Nanobody substitutions against an antibiotic biosynthesis monooxygenase

The target is an antibiotic biosynthesis monooxygenase from an uncultured delta proteobacterium, possibly one domain of the full protein. The site is a strand near its C-terminus and the helical stretch just before it. The binder is a 121-residue nanobody. All structures and binding outcomes here are computed, and none is measured.

Target sequence: MLAVSVLIEVYPEFIEQFMKAALRHANNTCAKEEGCLGFAVHRHENDPNRFFFYETYRSRKDFDDVHKVAPYLAEYNTLTAPWTKSKEILVWDGVSPDQKT

Starting binder: QVQLVESGGGLVQAGGSLRLSCTASGYIVIIISAAWYRQAPGKERELVAAIDEGGKLEYADSVKGRFTISRDNTKNTVSLQMDSLKPEDTAVYYCNADVLILGTRTERMFWGQGTQVTVSS

Computed backbone of the complex, before any changes:
Amino acid sequence: MLAVSVLIEVYPEFIEQFMKAALRHANNTCAKEEGCLGFAVHRHENDPNRFFFYETYRSRKDFDDVHKVAPYLAEYNTLTAPWTKSKEILVWDGVSPDQKT
Amino acid sequence: QVQLVESGGGLVQAGGSLRLSCTASGYIVIIISAAWYRQAPGKERELVAAIDEGGKLEYADSVKGRFTISRDNTKNTVSLQMDSLKPEDTAVYYCNADVLILGTRTERMFWGQGTQVTVSS
Repeated sequence: MLAVSVLIEVYPEFIEQFMKAALRHANNTCAKEEGCLGFAVHRHENDPNRFFFYETYRSRKDFDDVHKVAPYLAEYNTLTAPWTKSKEILVWDGVSPDQKT
Repeated sequence: QVQLVESGGGLVQAGGSLRLSCTASGYIVIIISAAWYRQAPGKERELVAAIDEGGKLEYADSVKGRFTISRDNTKNTVSLQMDSLKPEDTAVYYCNADVLILGTRTERMFWGQGTQVTVSS
């Protein structure tokens, strides 16, 4: 199981548009990808411009070969880029909880 | 620190051509995906052309057939060839890219500083 964190800062005038697009993108991703196990959108508790996506995928292959090349991801990225001040993506291996066979 | 540096803007007569260049510098990096946006005075920043990780291209309808985006990862450069320029193409052009920083294996988004394109009639 693979986790992906996305830290995003948006310009203040675009927060509402960004949140609508992000929620649509989260729903669209897990609706279209069997390998998407979760896509949670969080807003920072004190800074309304900052968001945290917690995404989980069945495997690295499901992230690299399905999600990363999806046309709706490209459309979401080009739509939201003008609203986005910064974005950072990290990939994490699942360590716990460990699931026994 | 990674920076995107645009070059190639300037003043050109209608019907002329310009080639914009955007180079990622600062670290050993790979351009994953990139786009050119433009902003005319009093207008919102709009997409002009994009190239995704797989090499798929997208163009705004107003520039199709006149502009060509390309990526050269041996030089960490994204280019926009602009042919048959019109006065309505006058704007500041911005490079936007998702960049993989190889030392940390971190993907980050950057904006260039912008380059002015002015098309005289």

Numbering is sequential along each chain, with no antibody scheme. At the start, binder CDR3 residues T106 to M109 lie along the target strand, with backbone hydrogen bonds from E107 to target I89 and from M109 to target K87. Binder D98 forms a salt bridge with target K87, while binder E53 and E107 pair with target K68. In the framework, Y37 and W111 rest on target A81 and P82, and L47 on target T78. Each design is built on the best so far, called the reference, and substitutions are always in the binder.

Design 1. For the D52N, D98K, R108H and M109N variant, predicted binding deteriorates sharply. No reliable pose emerges. D98K puts a positive charge where an acid paired with target K87, and M109N puts a short amide where methionine lay across target T84, S86 and K87. Either could hurt, but neither is isolated.

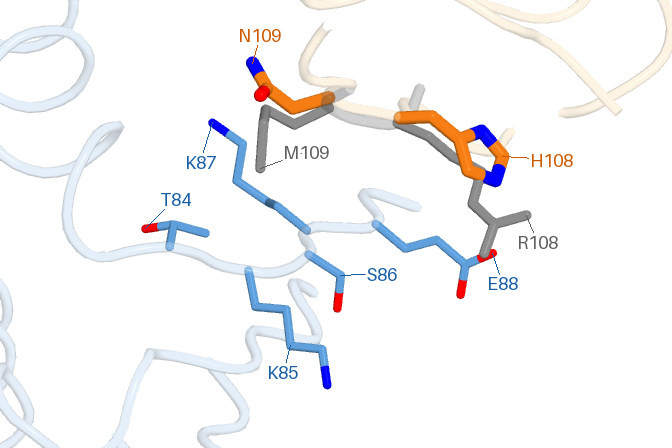
M109N and R108H overlaid on the reference pose near target T84 to E88, with old side chains gray, new ones orange and target residues blue. Dashes in these pictures mark polar contacts in a single prediction; some don't hold up in repeat predictions, and the text doesn't count them.

Design 2. With D52F, E107D, R108S and M109V applied, binding is predicted to be greatly reduced. The binder cannot be placed with confidence. D52, in CDR2, only grazed target A74, whereas the CDR3 substitutions shorten consecutive side chains along the target strand, plausibly costing reach and packing.

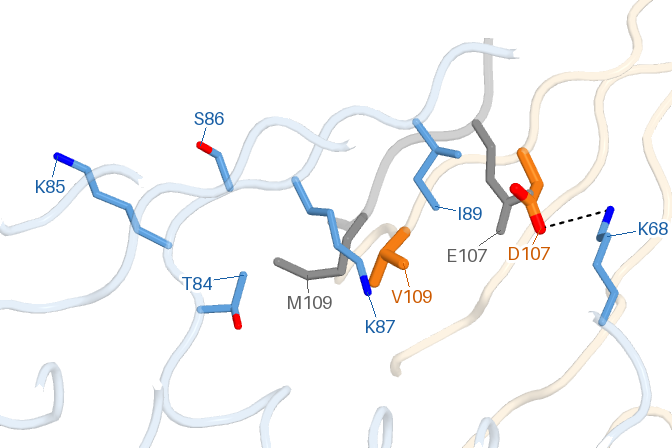
M109V and E107D with target K68, T84 to K87 and I89.

Design 3. The computed outcome for E107L, against the reference, is a large loss. Leucine keeps the backbone hydrogen bond and packing with target I89 but cannot form the salt bridge to target K68. That may contribute, though glutamate could matter here for more than this one pairing.

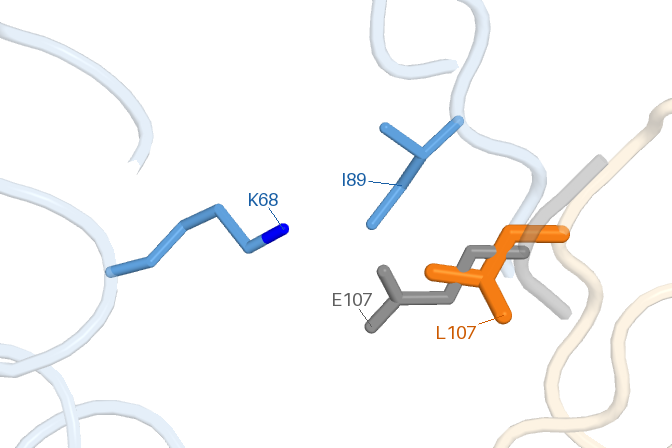
E107L with target K68 and I89.

Design 4. As a result of M109L, much predicted affinity is lost. Methionine packed on target T84, S86 and K87, and with leucine there is no dependable pose. Hydrophobicity alone is evidently insufficient. A shorter, branched side chain may fit this surface poorly.

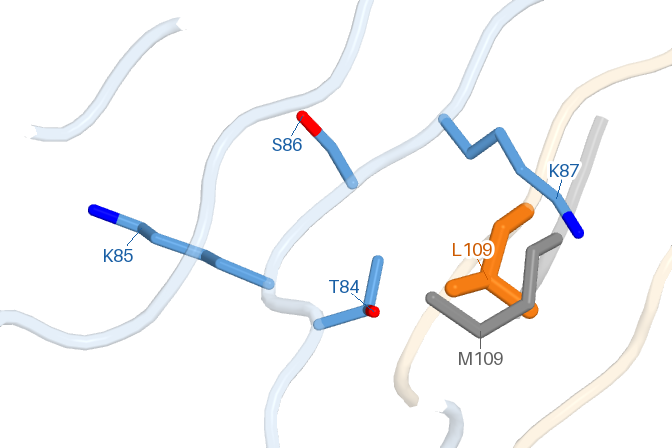
M109L with target T84 to K87.

Design 5. Honestly, the D98E, T106I, E107L and R108K mutant looks like a big step backward in predicted binding. E98 still pairs with target K87, and K108 adds a salt bridge to target E88. However, position 107 loses target K68, position 106 loses target E88, and binder Y37 loses its hydrogen bond to the target T78 backbone. E107L, already costly alone, is the natural suspect.

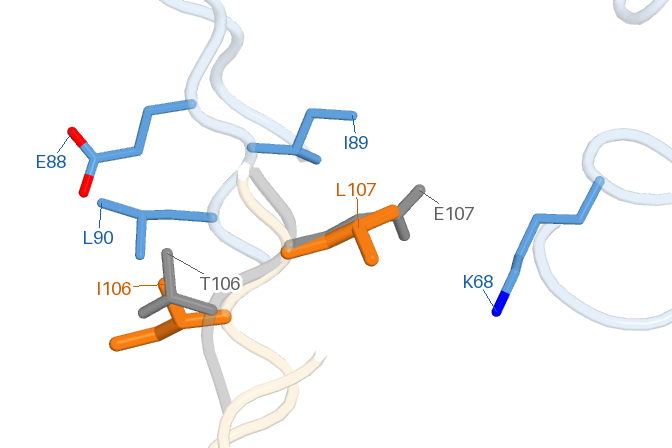
E107L and T106I with target K68, E88, I89 and L90.

Design 6. Within the binder, the T106I change does not appreciably alter predicted affinity. Isoleucine packs on target E88 and L90 just as threonine did. Both residues are beta-branched, and the hydroxyl appears dispensable. The starting design remains the reference.

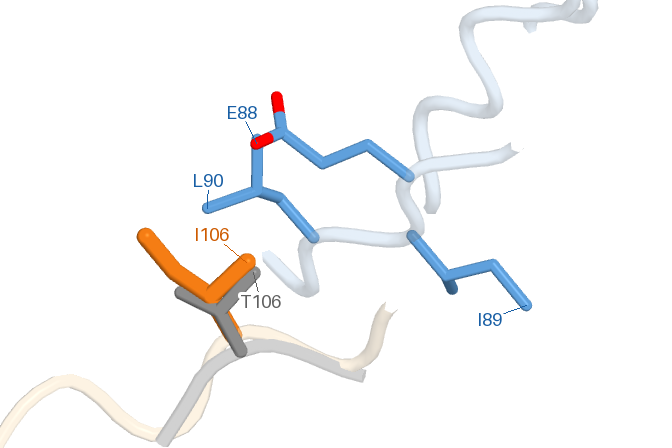
T106I with target E88, I89 and L90.

Design 7. For the D98L, T106S, R108Y and M109Q variant, modelled binding deteriorates badly. No trustworthy pose is found. The charges beside target K87 and E88 are removed, position 106 shrinks, and position 109 turns polar. Their individual costs cannot be separated.

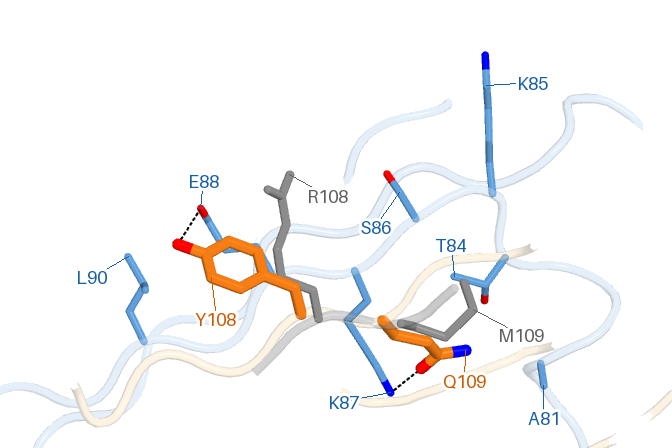
M109Q and R108Y with target A81, T84 to E88 and L90.

Design 8. With I31L, D98E, E107L and R108Y applied, expected binding is strongly reduced. The placement is again uncertain. I31, in CDR1, had no steady target contact. E107L could account for the loss, and tyrosine at 108 also removes the positive charge next to target E88.

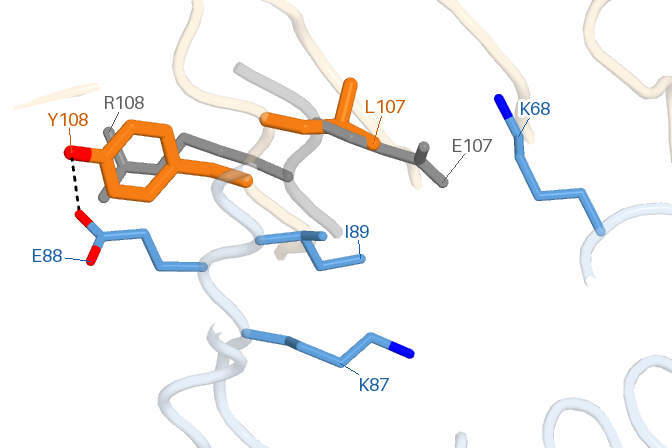
E107L and R108Y with target K68, K87, E88 and I89.

Design 9. The predicted outcome for V29I, R105G, T106I and M109W, against the reference, is a gain. W109 keeps methionine's packing and the backbone hydrogen bond to target K87, and its broad ring also reaches target A81. Binder W111 gains packing on target K85. G105 brushes target I89 and L90, I106 packs as threonine did, and I29 stays off the interface. Meanwhile, binder Y37 lets go of target T78 and P82, and neither E53 nor E107 now pairs with target K68. Wider coverage by tryptophan is a plausible cause, but it is not tested alone. All four substitutions carry forward into the new reference.

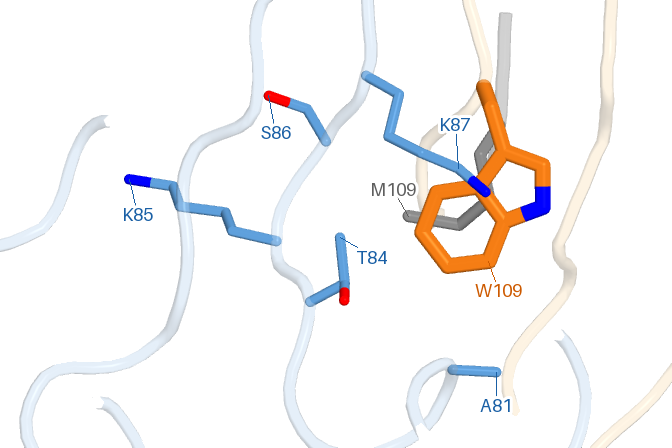
M109W with target A81 and T84 to K87.

Design 10. As a result of W109S, predicted affinity drops steeply. The pose becomes unreliable. Serine can still offer a backbone hydrogen bond, but it cannot span target A81 to K87, which suggests that side-chain packing holds this part of CDR3 in place.

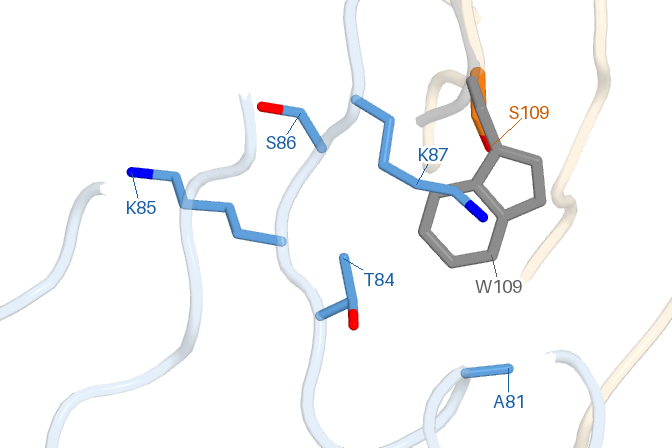
W109S overlaid on the reference pose near target A81 and T84 to K87.

Design 11. The G105A, I106F, R108K and F110I mutant looks, by prediction, like a large step backward. F106 still packs on target E88 and L90, and K108 adds a salt bridge to E88. Only light touches disappear, from position 105 to target I89 and from position 110 to target K85. The contacts do not explain a loss this large.

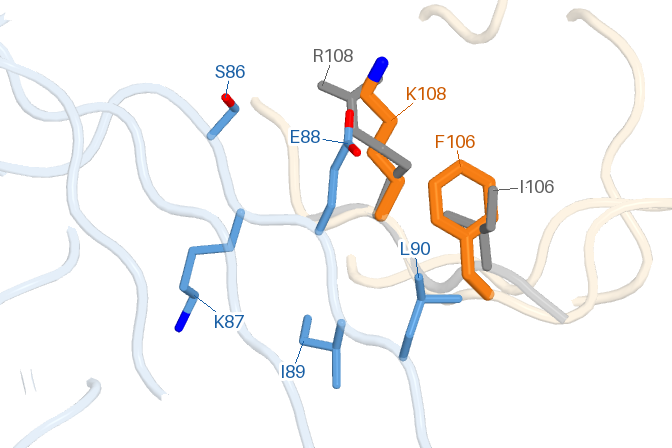
I106F and R108K with target S86 to L90.

Design 12. Together, the G105R, I106M, W109Y and F110W changes greatly decrease predicted affinity. No convincing pose results. Tyrosine keeps an aromatic ring at 109 but may cover less of the patch around target T84. With bulk also added at 105 and 110, it cannot be judged alone.

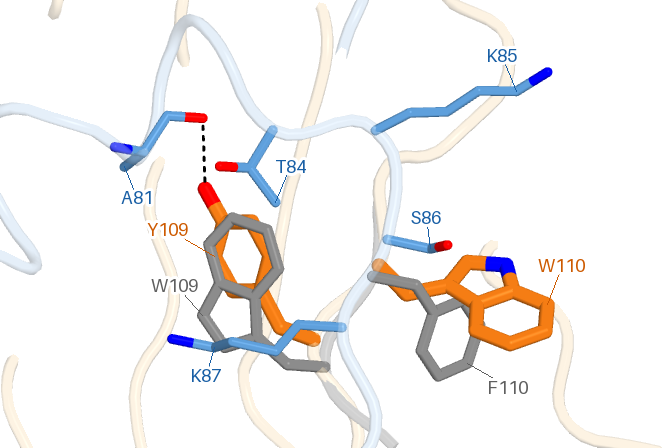
W109Y and F110W with target A81 and T84 to K87.

Design 13. For the E107D variant, predicted binding deteriorates markedly. Aspartate retains the charge, the packing on target I89 and the backbone hydrogen bond, so the contacts leave this unexplained. The reference already lacks the bridge to target K68. Taken with E107L, this suggests that both glutamate's length and its charge matter.

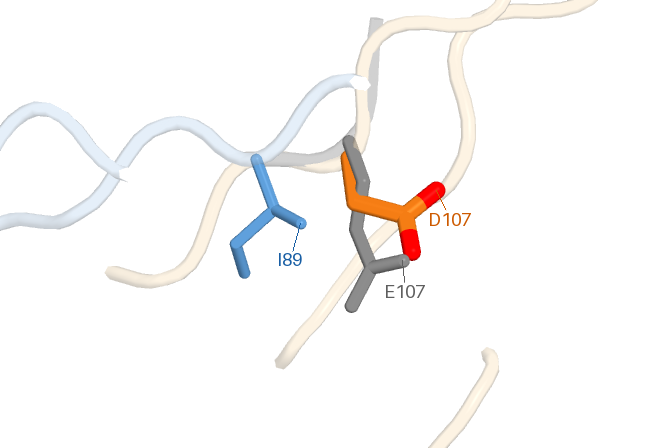
E107D with target I89.

Design 14. With G105D, I106M, E107D and F110R applied, binding is presumably much reduced, by the computation. The binder finds no settled position. E107D is damaging alone, and the new charges at 105 and 110 replace residues that only skimmed the target strand, with unknown effect.

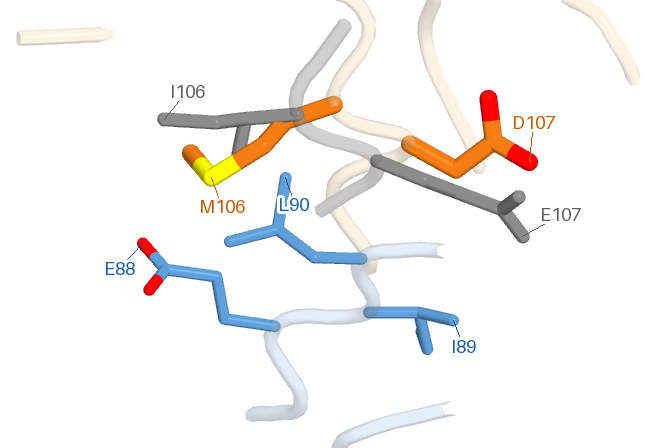
I106M and E107D overlaid on the reference pose near target E88, I89 and L90.

Design 15. The modelled outcome for E53L, G105V, E107N and F110W is a heavy loss. There is no reliable pose to inspect. Binder E53 had no steady target contact left to lose. Asparagine at 107, beside target I89, has neither glutamate's length nor its charge, though the larger residues at 105 and 110 may share the blame.

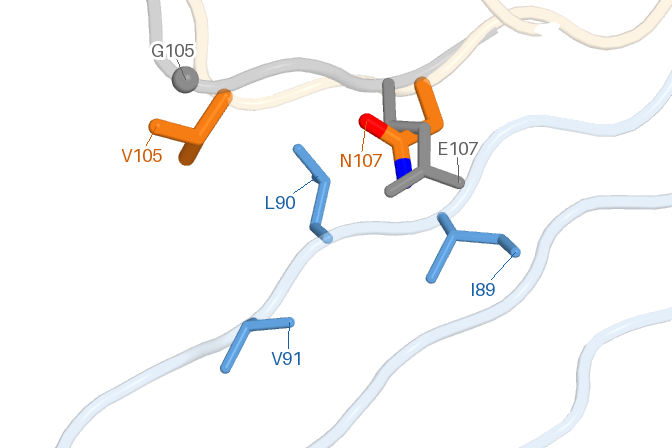
E107N and G105V with target I89, L90 and V91.

Design 16. As a result of I31L, predicted affinity is gained. Neither residue makes steady contact with the target, so the interface offers no direct explanation. An effect on CDR1 packing or on neighbouring loops is possible. I31L carries forward into the new reference.

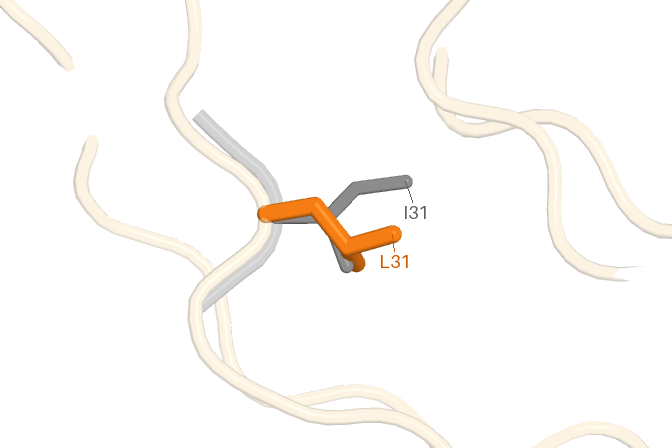
I31L, with no target residue close enough to be drawn.

Design 17. Honestly, the W109A mutant looks like a major step backward in computed binding. No confident placement survives. A methyl group cannot replace the ring's packing on target A81, T84, S86 and K87. Since nonpolar alanine fares like polar serine, lost bulk is the likely cause.

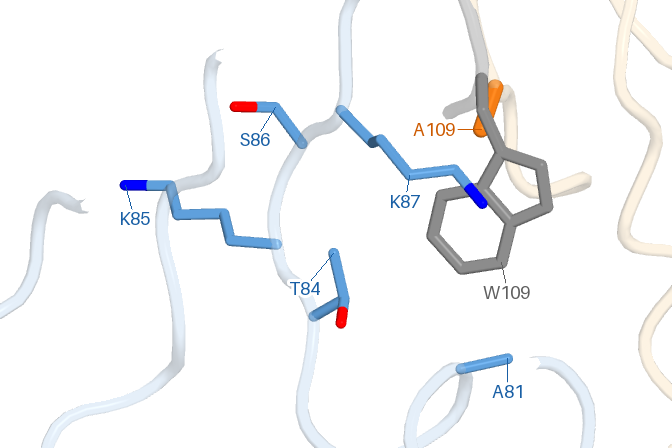
W109A with target A81 and T84 to K87.

The best overall is design 16, which carries V29I, I31L, R105G, T106I and M109W. It is predicted to bind far better than the start, and its interface is modelled with confidence.

Final binder: QVQLVESGGGLVQAGGSLRLSCTASGYIIILISAAWYRQAPGKERELVAAIDEGGKLEYADSVKGRFTISRDNTKNTVSLQMDSLKPEDTAVYYCNADVLILGTGIERWFWGQGTQVTVSS

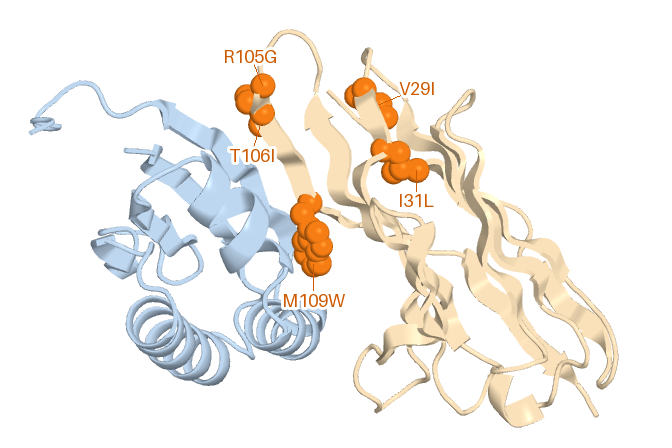
The whole final complex, with the target pale blue, the binder pale orange and side chains that differ from the start as orange spheres.

The predictions favor a CDR3 that pairs with the target strand, through backbone hydrogen bonds from binder 107 to target I89 and from binder 109 to target K87. Position 109 wants a large side chain with reach: methionine serves, and the best design has tryptophan covering target A81, T84, S86 and K87. Position 107 wants glutamate. Position 106 accepts threonine or isoleucine against target E88 and L90. R108 packs on target E88 and forms a salt bridge with it in the final model, although its replacements are never tested alone. In the framework, Y37 rests on target A81, while W111 packs on target K85 and hydrogen-bonds to the target T84 backbone. Away from the interface, leucine is favored at binder 31.

The predictions argue against leucine, serine or alanine at 109, and against leucine or aspartate at 107. G105 and F110 are sensible to keep, though the evidence comes only from combined substitutions. An added salt bridge is no guarantee either, since both designs with K108 form one to target E88 and are still predicted to bind far worse.